Interviewer: The target is a DUF6314 domain-containing protein from Rhodobacterales, possibly a single domain of it: MMLTAEDFLGDWQISREISDFRLKQTGTLEGRARFVQENGCVHYAEAGTLRFAGGAPLTAERRYLWTFTDGEVLVAYDDGAPFHSFAIAETVQATPHLCGEDMYHGTYLFGSFPDWEVLWSVKGPRKDYRSVTRYRRA

The starting nanobody, numbered sequentially along its chain, is: QVQLVESGGGLVRPGGSLRLSCAASGSDFDINRMGWYRQAPGKQRELVARINLDGYIKYADSVKGRFTISRDNAKNAVYLQMNSLKPEDTAVYYCNAIYEDYAYKEYWGQGTQVTVSS

Folding the sequences together gives this model.
């Protein structure tokens, strides 16, 4: 499998399903993501509406920097702080990310590209949730 | 329900110092990233400094060596020590906090004015 930065550039529709085991709730996020190449990096930005049953919708955003090198993607926060990395493959686990006491495990599913998914599993003293984000070309 | 309250802005002469403070209230969780942005009239808001829970720090090039960011995780508070202030540092300074769960929740303070003039 050979994917490059150019395969990701542009606009994506995103749909996220969330299972929160600490708060015993499920929810969704519907929105858009965009990859823009700039200054040797690919800027990732997403925005959407987060909904849980019985609650008002919430606006949600997220930003990362992706750097493609030698079949690997380095993911950082928008300020450059390292987040995790992964190799390009049909299914790949990213390196784990520790933030304070919260451990983030991500899995990327590229096997049906240009449709792709990211799975998150997050555990910490006050977090226990999983999510699936599905990407489709806009 | 997180609220960010800034303090410490004001008027200062070139070469002077100020210390900005920002505390988050209404949060039961550690704030993943805290920092400061600034916006001068007619300009876009720009990052000044950010500090993560793990201690990673990022500064804008224009403030490196003059500004120092720090945080008190027990208080969910962030501080910006600004030394060797220049007229070009004049701006509204905004506290910023990011809490990460299934989405990225970003919070902003109301801003505090810093004016550097002779």
């Amino acid at each position: 499998m050979m994917l490059t930065a150019e395969d990701f550039l542009g606009d994506w529709q995103i749909s996220r399903e969330i299972s929160d085991f600490r708060l015993k709730q499920t929810g969704t996020l519907e929105g858009r993501a965009r990859f823009v190449q700039e200054n040797g990096c690919v800027h990732y930005a997403e925005a959407g509406t987060l909904r849980f049953a019985g609650g008002a919708p919430l606006t949600a955003e997220r930003r990362y920097l992706w750097t493609f090198t030698d079949g690997e993607v380095l993911v950082a926060y928008d300020d450059g702080a390292p987040f995790h990395s992964f190799a390009i493959a049909e299914t790949v686990q990213a390196t784990p990310h520790l933030c304070g006491e919260d451990m983030y495990h991500g899995t990327y599913l590229f096997g049906s590209f240009p449709d792709w998914e990211v799975l998150w599993s997050v555990k910490g003293p006050r977090k226990d949730y999983r999510s699936v984000t599905r990407y489709r070309r806009a | 329900q997180v609220q960010l309250v800034e303090s410490g802005g004001g008027l200062v002469r070139p070469g002077g110092s100020l210390r900005l403070s920002c505390a988050a209230s209404g949060s039961d969780f550690d704030i993943n990233r805290m920092g400061w942005y600034r916006q001068a009239p007619g300009k876009q808001r720009e990052l000044v400094a950010r500090i993560n829970l793990d201690g990673y720090i990022k500064y804008a090039d224009s403030v490196k060596g003059r500004f120092t960011i720090s945080r008190d995780n027990a208080k969910n508070a962030v501080y910006l020590q600004m030394n060797s202030l220049k007229p070009e540092d004049t701006a509204v300074y905004y506290c910023n906090a990011i809490y990460e769960d299934y989405a990225y929740k970003e919070y902003w303070g109301q801003g505090t004015q810093v004016t550097v003039s002779s």

Designer: Every structure and outcome here is computed, with no laboratory measurement behind it.

Interviewer: In CDR1, binder R33 rests against target Y77 and forms salt bridges with D78 and D79. Is R33W affinity-enhancing, affinity-reducing or neutral?

Designer: Affinity-reducing, by prediction, and no reliable pose emerges. Tryptophan drops the positive charge and may be too bulky here. The starting design remains the current lead.

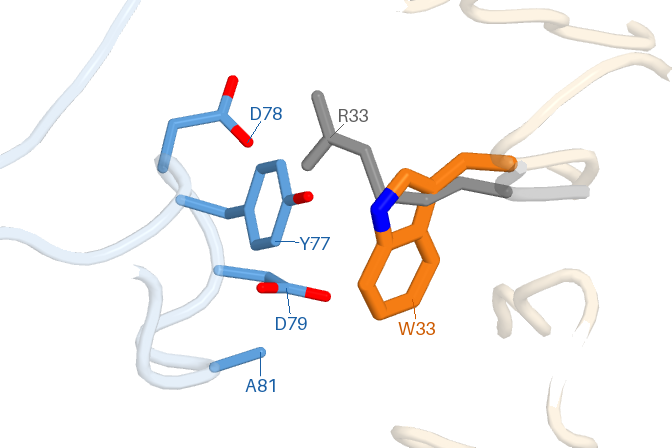
R33W near target Y77, D78 and D79, with the old side chain gray, the new one orange and target residues blue. These views use one predicted model apiece and draw its polar contacts as dashes; the text counts only contacts that most of the models share.

Interviewer: Binder R50, in CDR2, also pairs with target D78 and D79. Does R50E improve complementarity?

Designer: No, predicted binding is far worse, and the complex is uncertain. A glutamate facing those aspartates would probably turn attraction into repulsion. R50 stays.

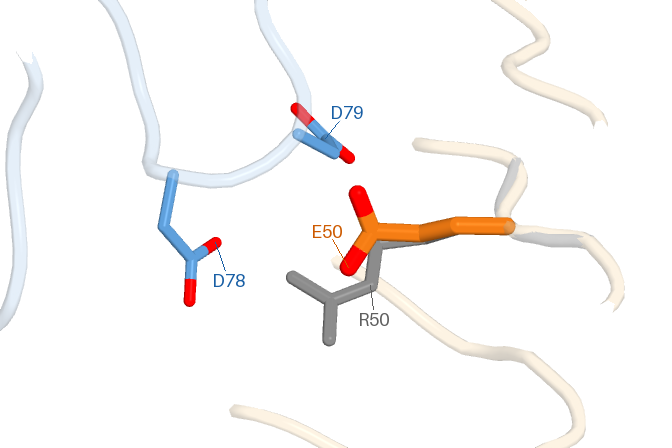
R50E, overlaid on the earlier design's pose, beside target D78 and D79.

Interviewer: Binder L53, in CDR2, lies against target C99 and G100. Up, down or flat after L53Y?

Designer: Flat, as modelled. Tyrosine covers the same residues, so its ring apparently adds little, while binder D101 loses a backbone hydrogen bond to target R62. Leucine is kept.

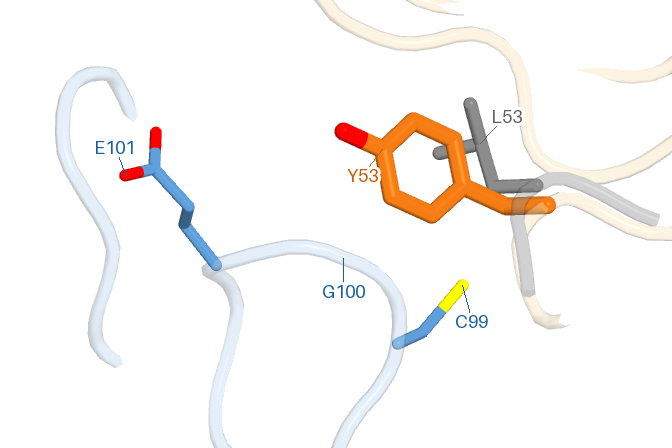
L53Y with target C99, G100 and E101.

Interviewer: Take R50E+E100L+Y104E. Binder R50 pairs with the target's aspartates. In CDR3, E100 hydrogen-bonds to target Y77 and, through its backbone, to target Y104 and K127. The binder's own Y104 contacts target E61 and R62, bonding backbone to backbone with E61. Tightened or loosened?

Designer: Greatly loosened, the prediction suggests, with no dependable pose. R50E alone is already very damaging, so the other mutations cannot be judged. None is kept.

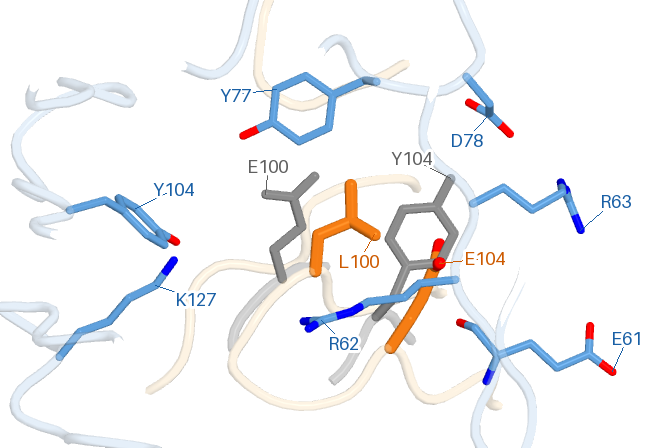
Y104E and E100L among target E61, R62, Y77 and K127.

Interviewer: Binder D54, in CDR2, has no consistent target contact. Which binds more strongly, D54N or the current lead?

Designer: The variant is predicted to be stronger and becomes the current lead. N54 hydrogen-bonds to the backbone of target L98 and G100. Asparagine's amide can donate hydrogen bonds where a charged aspartate cannot, which probably suits this loop. The gain comes despite some lost CDR3 hydrogen bonds, and binder D101 now leans on target K127.

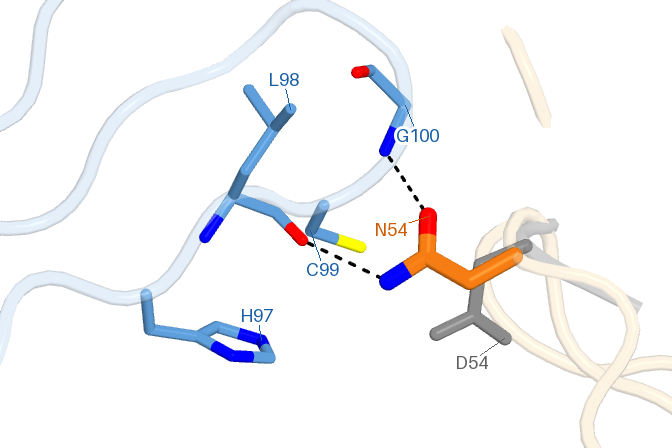
D54N beside target H97, L98, C99 and G100.

Interviewer: Binder R50 now sits against target D79 and forms a salt bridge with it. How would you classify R50Y?

Designer: As affinity-reducing in the prediction. Tyrosine still touches D79, but the salt bridge goes, as do binder Y56's contact with target G80 and binder D101's with target K127. Together with R50E, this suggests that the positive charge matters, so arginine stays.

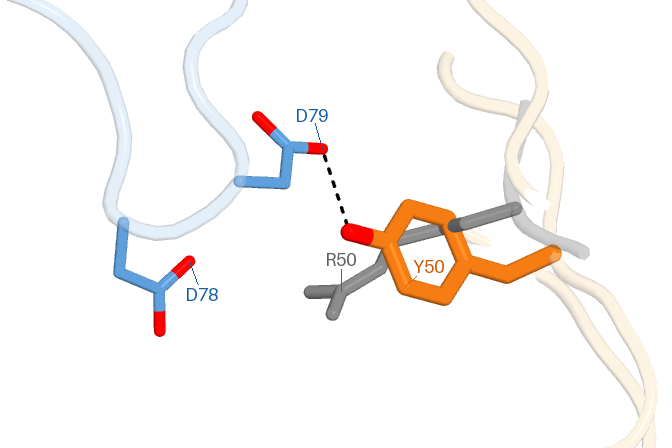
R50Y next to target D78 and D79.

Interviewer: Binder L53 still covers target C99 and G100. Does L53F make a better fit?

Designer: No, computed binding worsens, and leucine stays. Phenylalanine touches the same residues, while binder D101 loses target K127 and binder D30 approaches the like-charged target D102. Neither aromatic helps, but the local contacts do not explain why this one costs more than tyrosine.

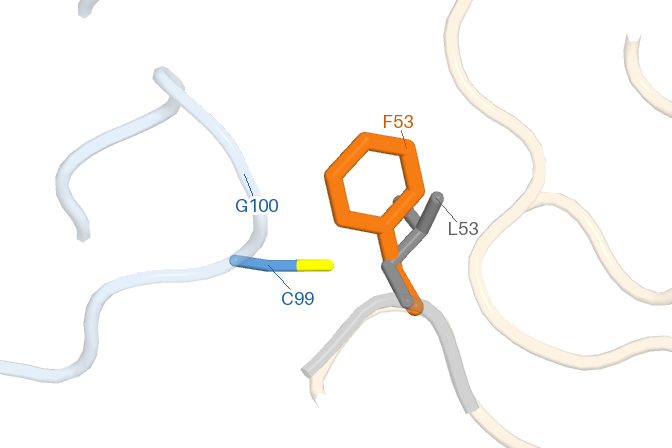
L53F with target C99 and G100.

Interviewer: Binder R33 keeps its salt bridges to target D78 and D79. Does binding go up, down or stay flat with R33Y?

Designer: The prediction is flat. Tyrosine lies against target Y77 and D79 and hydrogen-bonds to D79, while binder Y56 also engages D79. These contacts may offset the lost salt bridges. Charge thus seems dispensable here, and tryptophan's problem may be its shape. The current lead keeps R33.

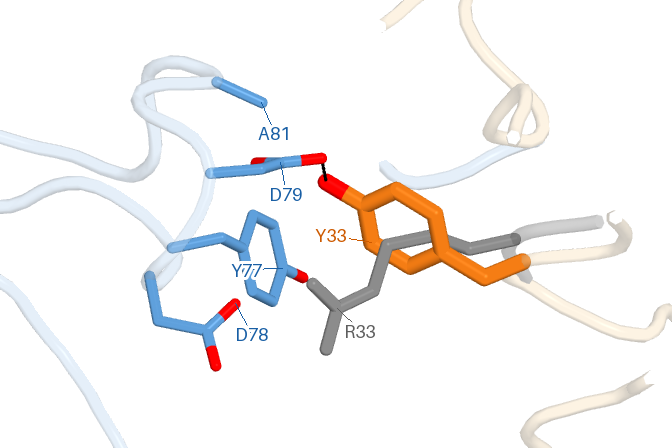
R33Y among target Y77, D78, D79 and A81.

Interviewer: Binder Y56, in CDR2, lies across target G80, A81 and P82. Does Y56G tighten or loosen binding?

Designer: It loosens it sharply, by the look of the model. Glycine makes no lasting contact, and binder D101 loses its hold on target R62, K127 and Y129, although some contacts appear elsewhere. The ring probably supplies a broad surface against this compact loop. Y56 stays.

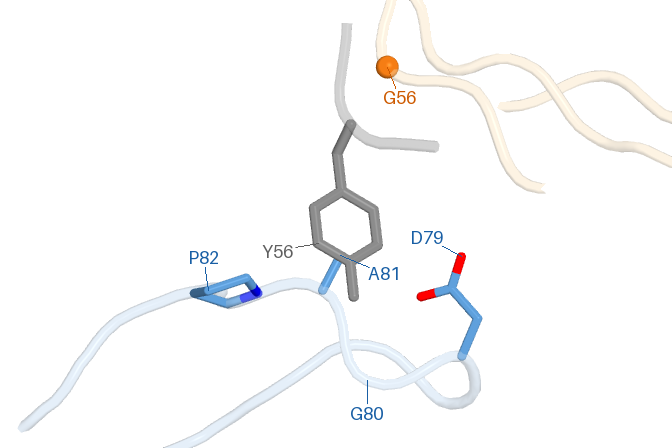
Y56G by target G80, A81 and P82.

Interviewer: Consider D101G+A103D+Y104T in CDR3. Binder D101 touches target K127 and Y129, and its backbone bonds to R62. Binder A103 only grazes target L50 and R62, and binder Y104 grazes E61. How does this rank against the current lead?

Designer: The variant is predicted to bind more strongly and becomes the current lead. G101's backbone hydrogen-bonds to target R62 and Y129. D103 rests on target A60, with a backbone bond to R62, and T104 pairs backbone to backbone with target E61. Binder Y102 also reaches target L50. The loop may settle more snugly along this strand, but no single mutation can take the credit.

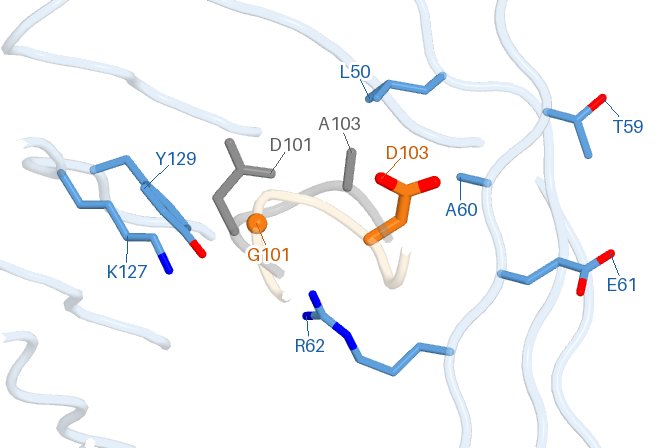
D101G and A103D near target A60, E61, R62, K127 and Y129.

Interviewer: In L53Y+Y56M+K105H, binder L53 starts on target C99 and G100, Y56 on target G80 through P82, and CDR3's K105 is hydrogen-bonded to the backbone of target T59. Enhancing, reducing or neutral?

Designer: Strongly affinity-reducing, as computed, so all are discarded. Y53 keeps leucine's contacts, but M56 holds only A81, H105 merely brushes target T59 through E61, and binder N54 loses its hydrogen bonds. L53Y was neutral in an earlier background, so suspicion falls on the other mutations, without separating them.

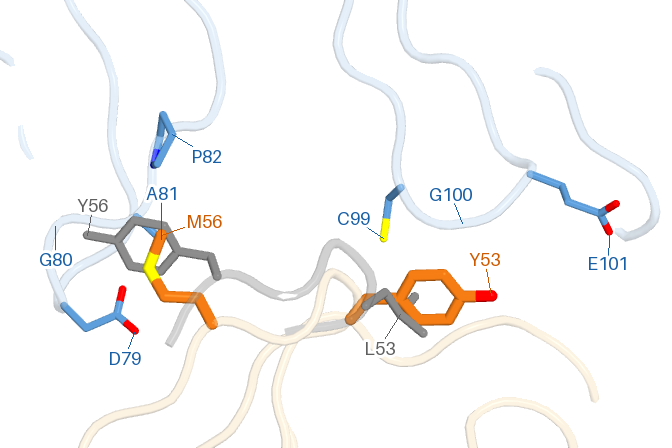
Y56M and L53Y with target G80, A81, P82, C99 and G100.

Interviewer: The backbone of binder D28, in CDR1, hydrogen-bonds to target R126. Does D28I improve complementarity?

Designer: No, predicted binding is essentially unchanged. Isoleucine has no stable contact and binder Y99 leaves target K127, but binder F29 settles against R126, perhaps compensating. D28 is retained.

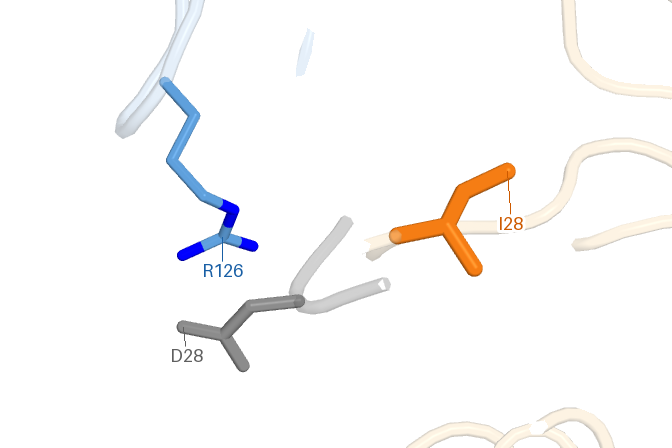
D28I near target R126.

Interviewer: Binder Y56 spans target G80, A81 and P82. Up, down or flat with Y56F?

Designer: Flat, in the model. Phenylalanine preserves those contacts. Set beside Y56G, this suggests that the ring does the work and the hydroxyl is optional. The current lead keeps tyrosine.

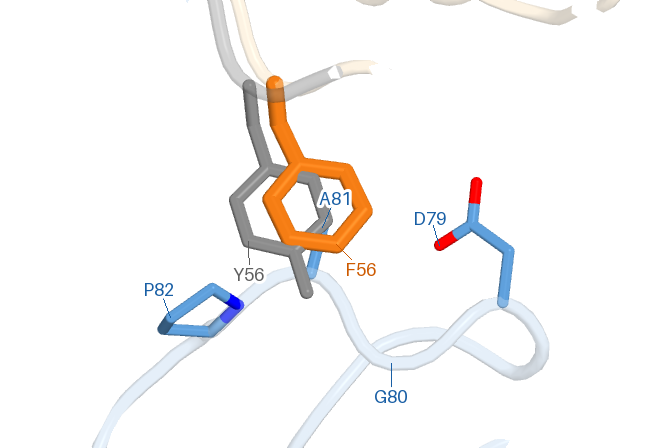
Y56F against target G80, A81 and P82.

Interviewer: What about D28I+N54D+D103A? Binder D28 bonds to target R126, N54 to the backbone of target L98 and G100, and D103 contacts target A60 and R62. Tighter or looser?

Designer: Much looser, by prediction, with no trustworthy pose, so the current lead stands. D28I alone is neutral, which points toward the reversions. N54D undoes a mutation that helped by itself, while D103A's share remains unknown.

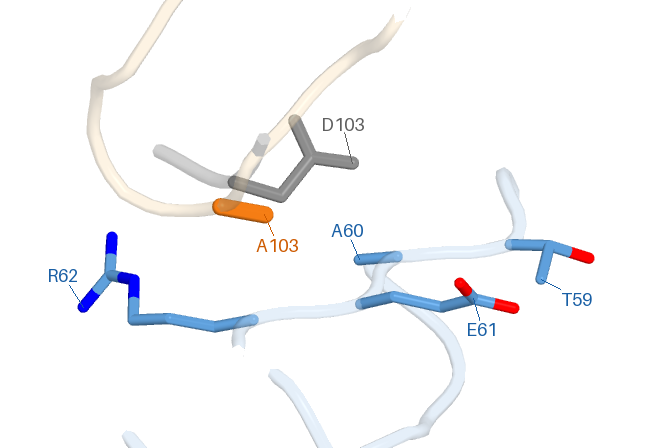
D103A beside target T59, A60, E61 and R62.

Interviewer: Binder I31, in CDR1, makes no regular contact with the target. Does I31A or the current lead bind more strongly?

Designer: The variant appears stronger in the prediction and becomes the current lead. Alanine makes no steady contact either. Binder F29 takes over from Y99 against target K127, and binder D30 moves away from the like-charged target E101. A smaller side chain may let CDR1 rearrange, though the contacts do not establish the cause.

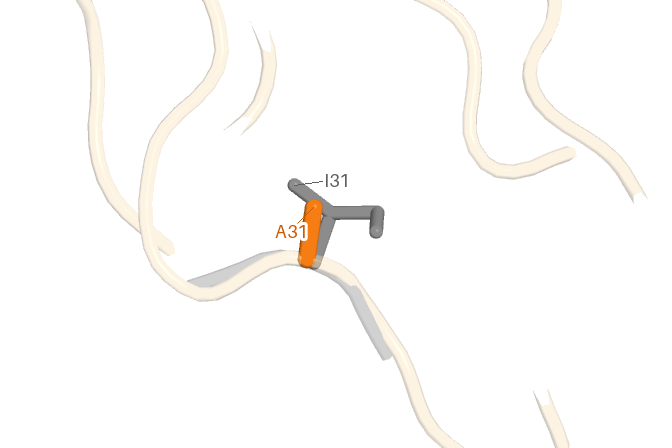
I31A, with no target residue close enough to be drawn.

Interviewer: Classify D30T+K58F+E100D. Binder D30 has no steady contact, and CDR2's K58 only skims target D79. Binder E100 forms a salt bridge with target R62, rests on Y77 and bonds through its backbone to K127.

Designer: It is predicted to be affinity-reducing and is not kept. T30 still makes no lasting contact, and F58 still skims D79. D100 retains only the K127 bond, and binder N54 loses its bond to target G100. Aspartate may be too short to reach R62 and Y77, but that mutation is not isolated.

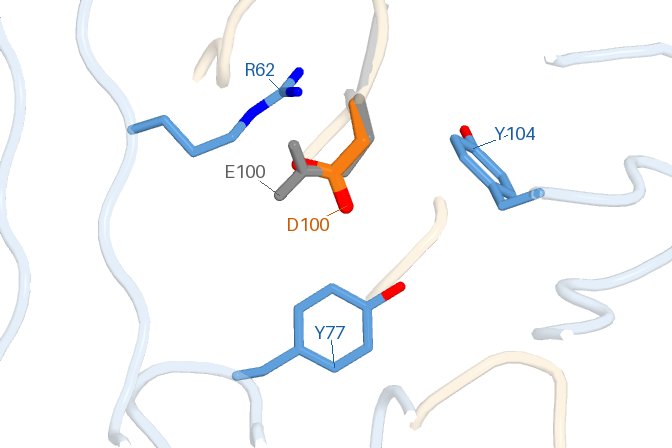
E100D with target R62, Y77 and Y104.

Interviewer: Which design comes out best overall?

Designer: The one carrying I31A+D54N+D101G+A103D+Y104T. It is predicted to bind far better than the start, with a confidently modelled interface. Its sequence is: QVQLVESGGGLVRPGGSLRLSCAASGSDFDANRMGWYRQAPGKQRELVARINLNGYIKYADSVKGRFTISRDNAKNAVYLQMNSLKPEDTAVYYCNAIYEGYDTKEYWGQGTQVTVSS

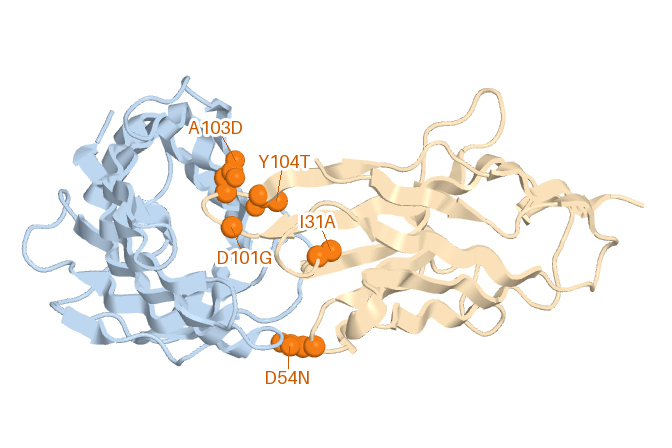
The whole final complex, with the target pale blue, the binder pale orange and the side chains that differ from the start as orange spheres.

Interviewer: What does this target want from a binder?

Designer: The predictions favor a positive charge at binder position 50, facing target D79, and an aromatic ring at 56, over target G80 through P82. Position 33 accepts arginine or tyrosine. Along target L98 through G100, they favor asparagine at 54 to bond with the backbone, with leucine sufficient at 53.

In CDR3, they favor G101, D103 and T104 as a set, making backbone hydrogen bonds with target E61, R62 and Y129. Binder E100 pairs with target R62, and K105 reaches the backbone of target T59. Binder Y102 nestles among target I18, L50, F52 and Y129 and hydrogen-bonds to D20 and Q25, although no variant tests its importance. In CDR1, alanine is preferred to isoleucine at 31, despite making no direct contact.

The predictions argue against glutamate or tyrosine at 50, tryptophan at 33, phenylalanine at 53, aspartate at 54, and stripping the ring from 56.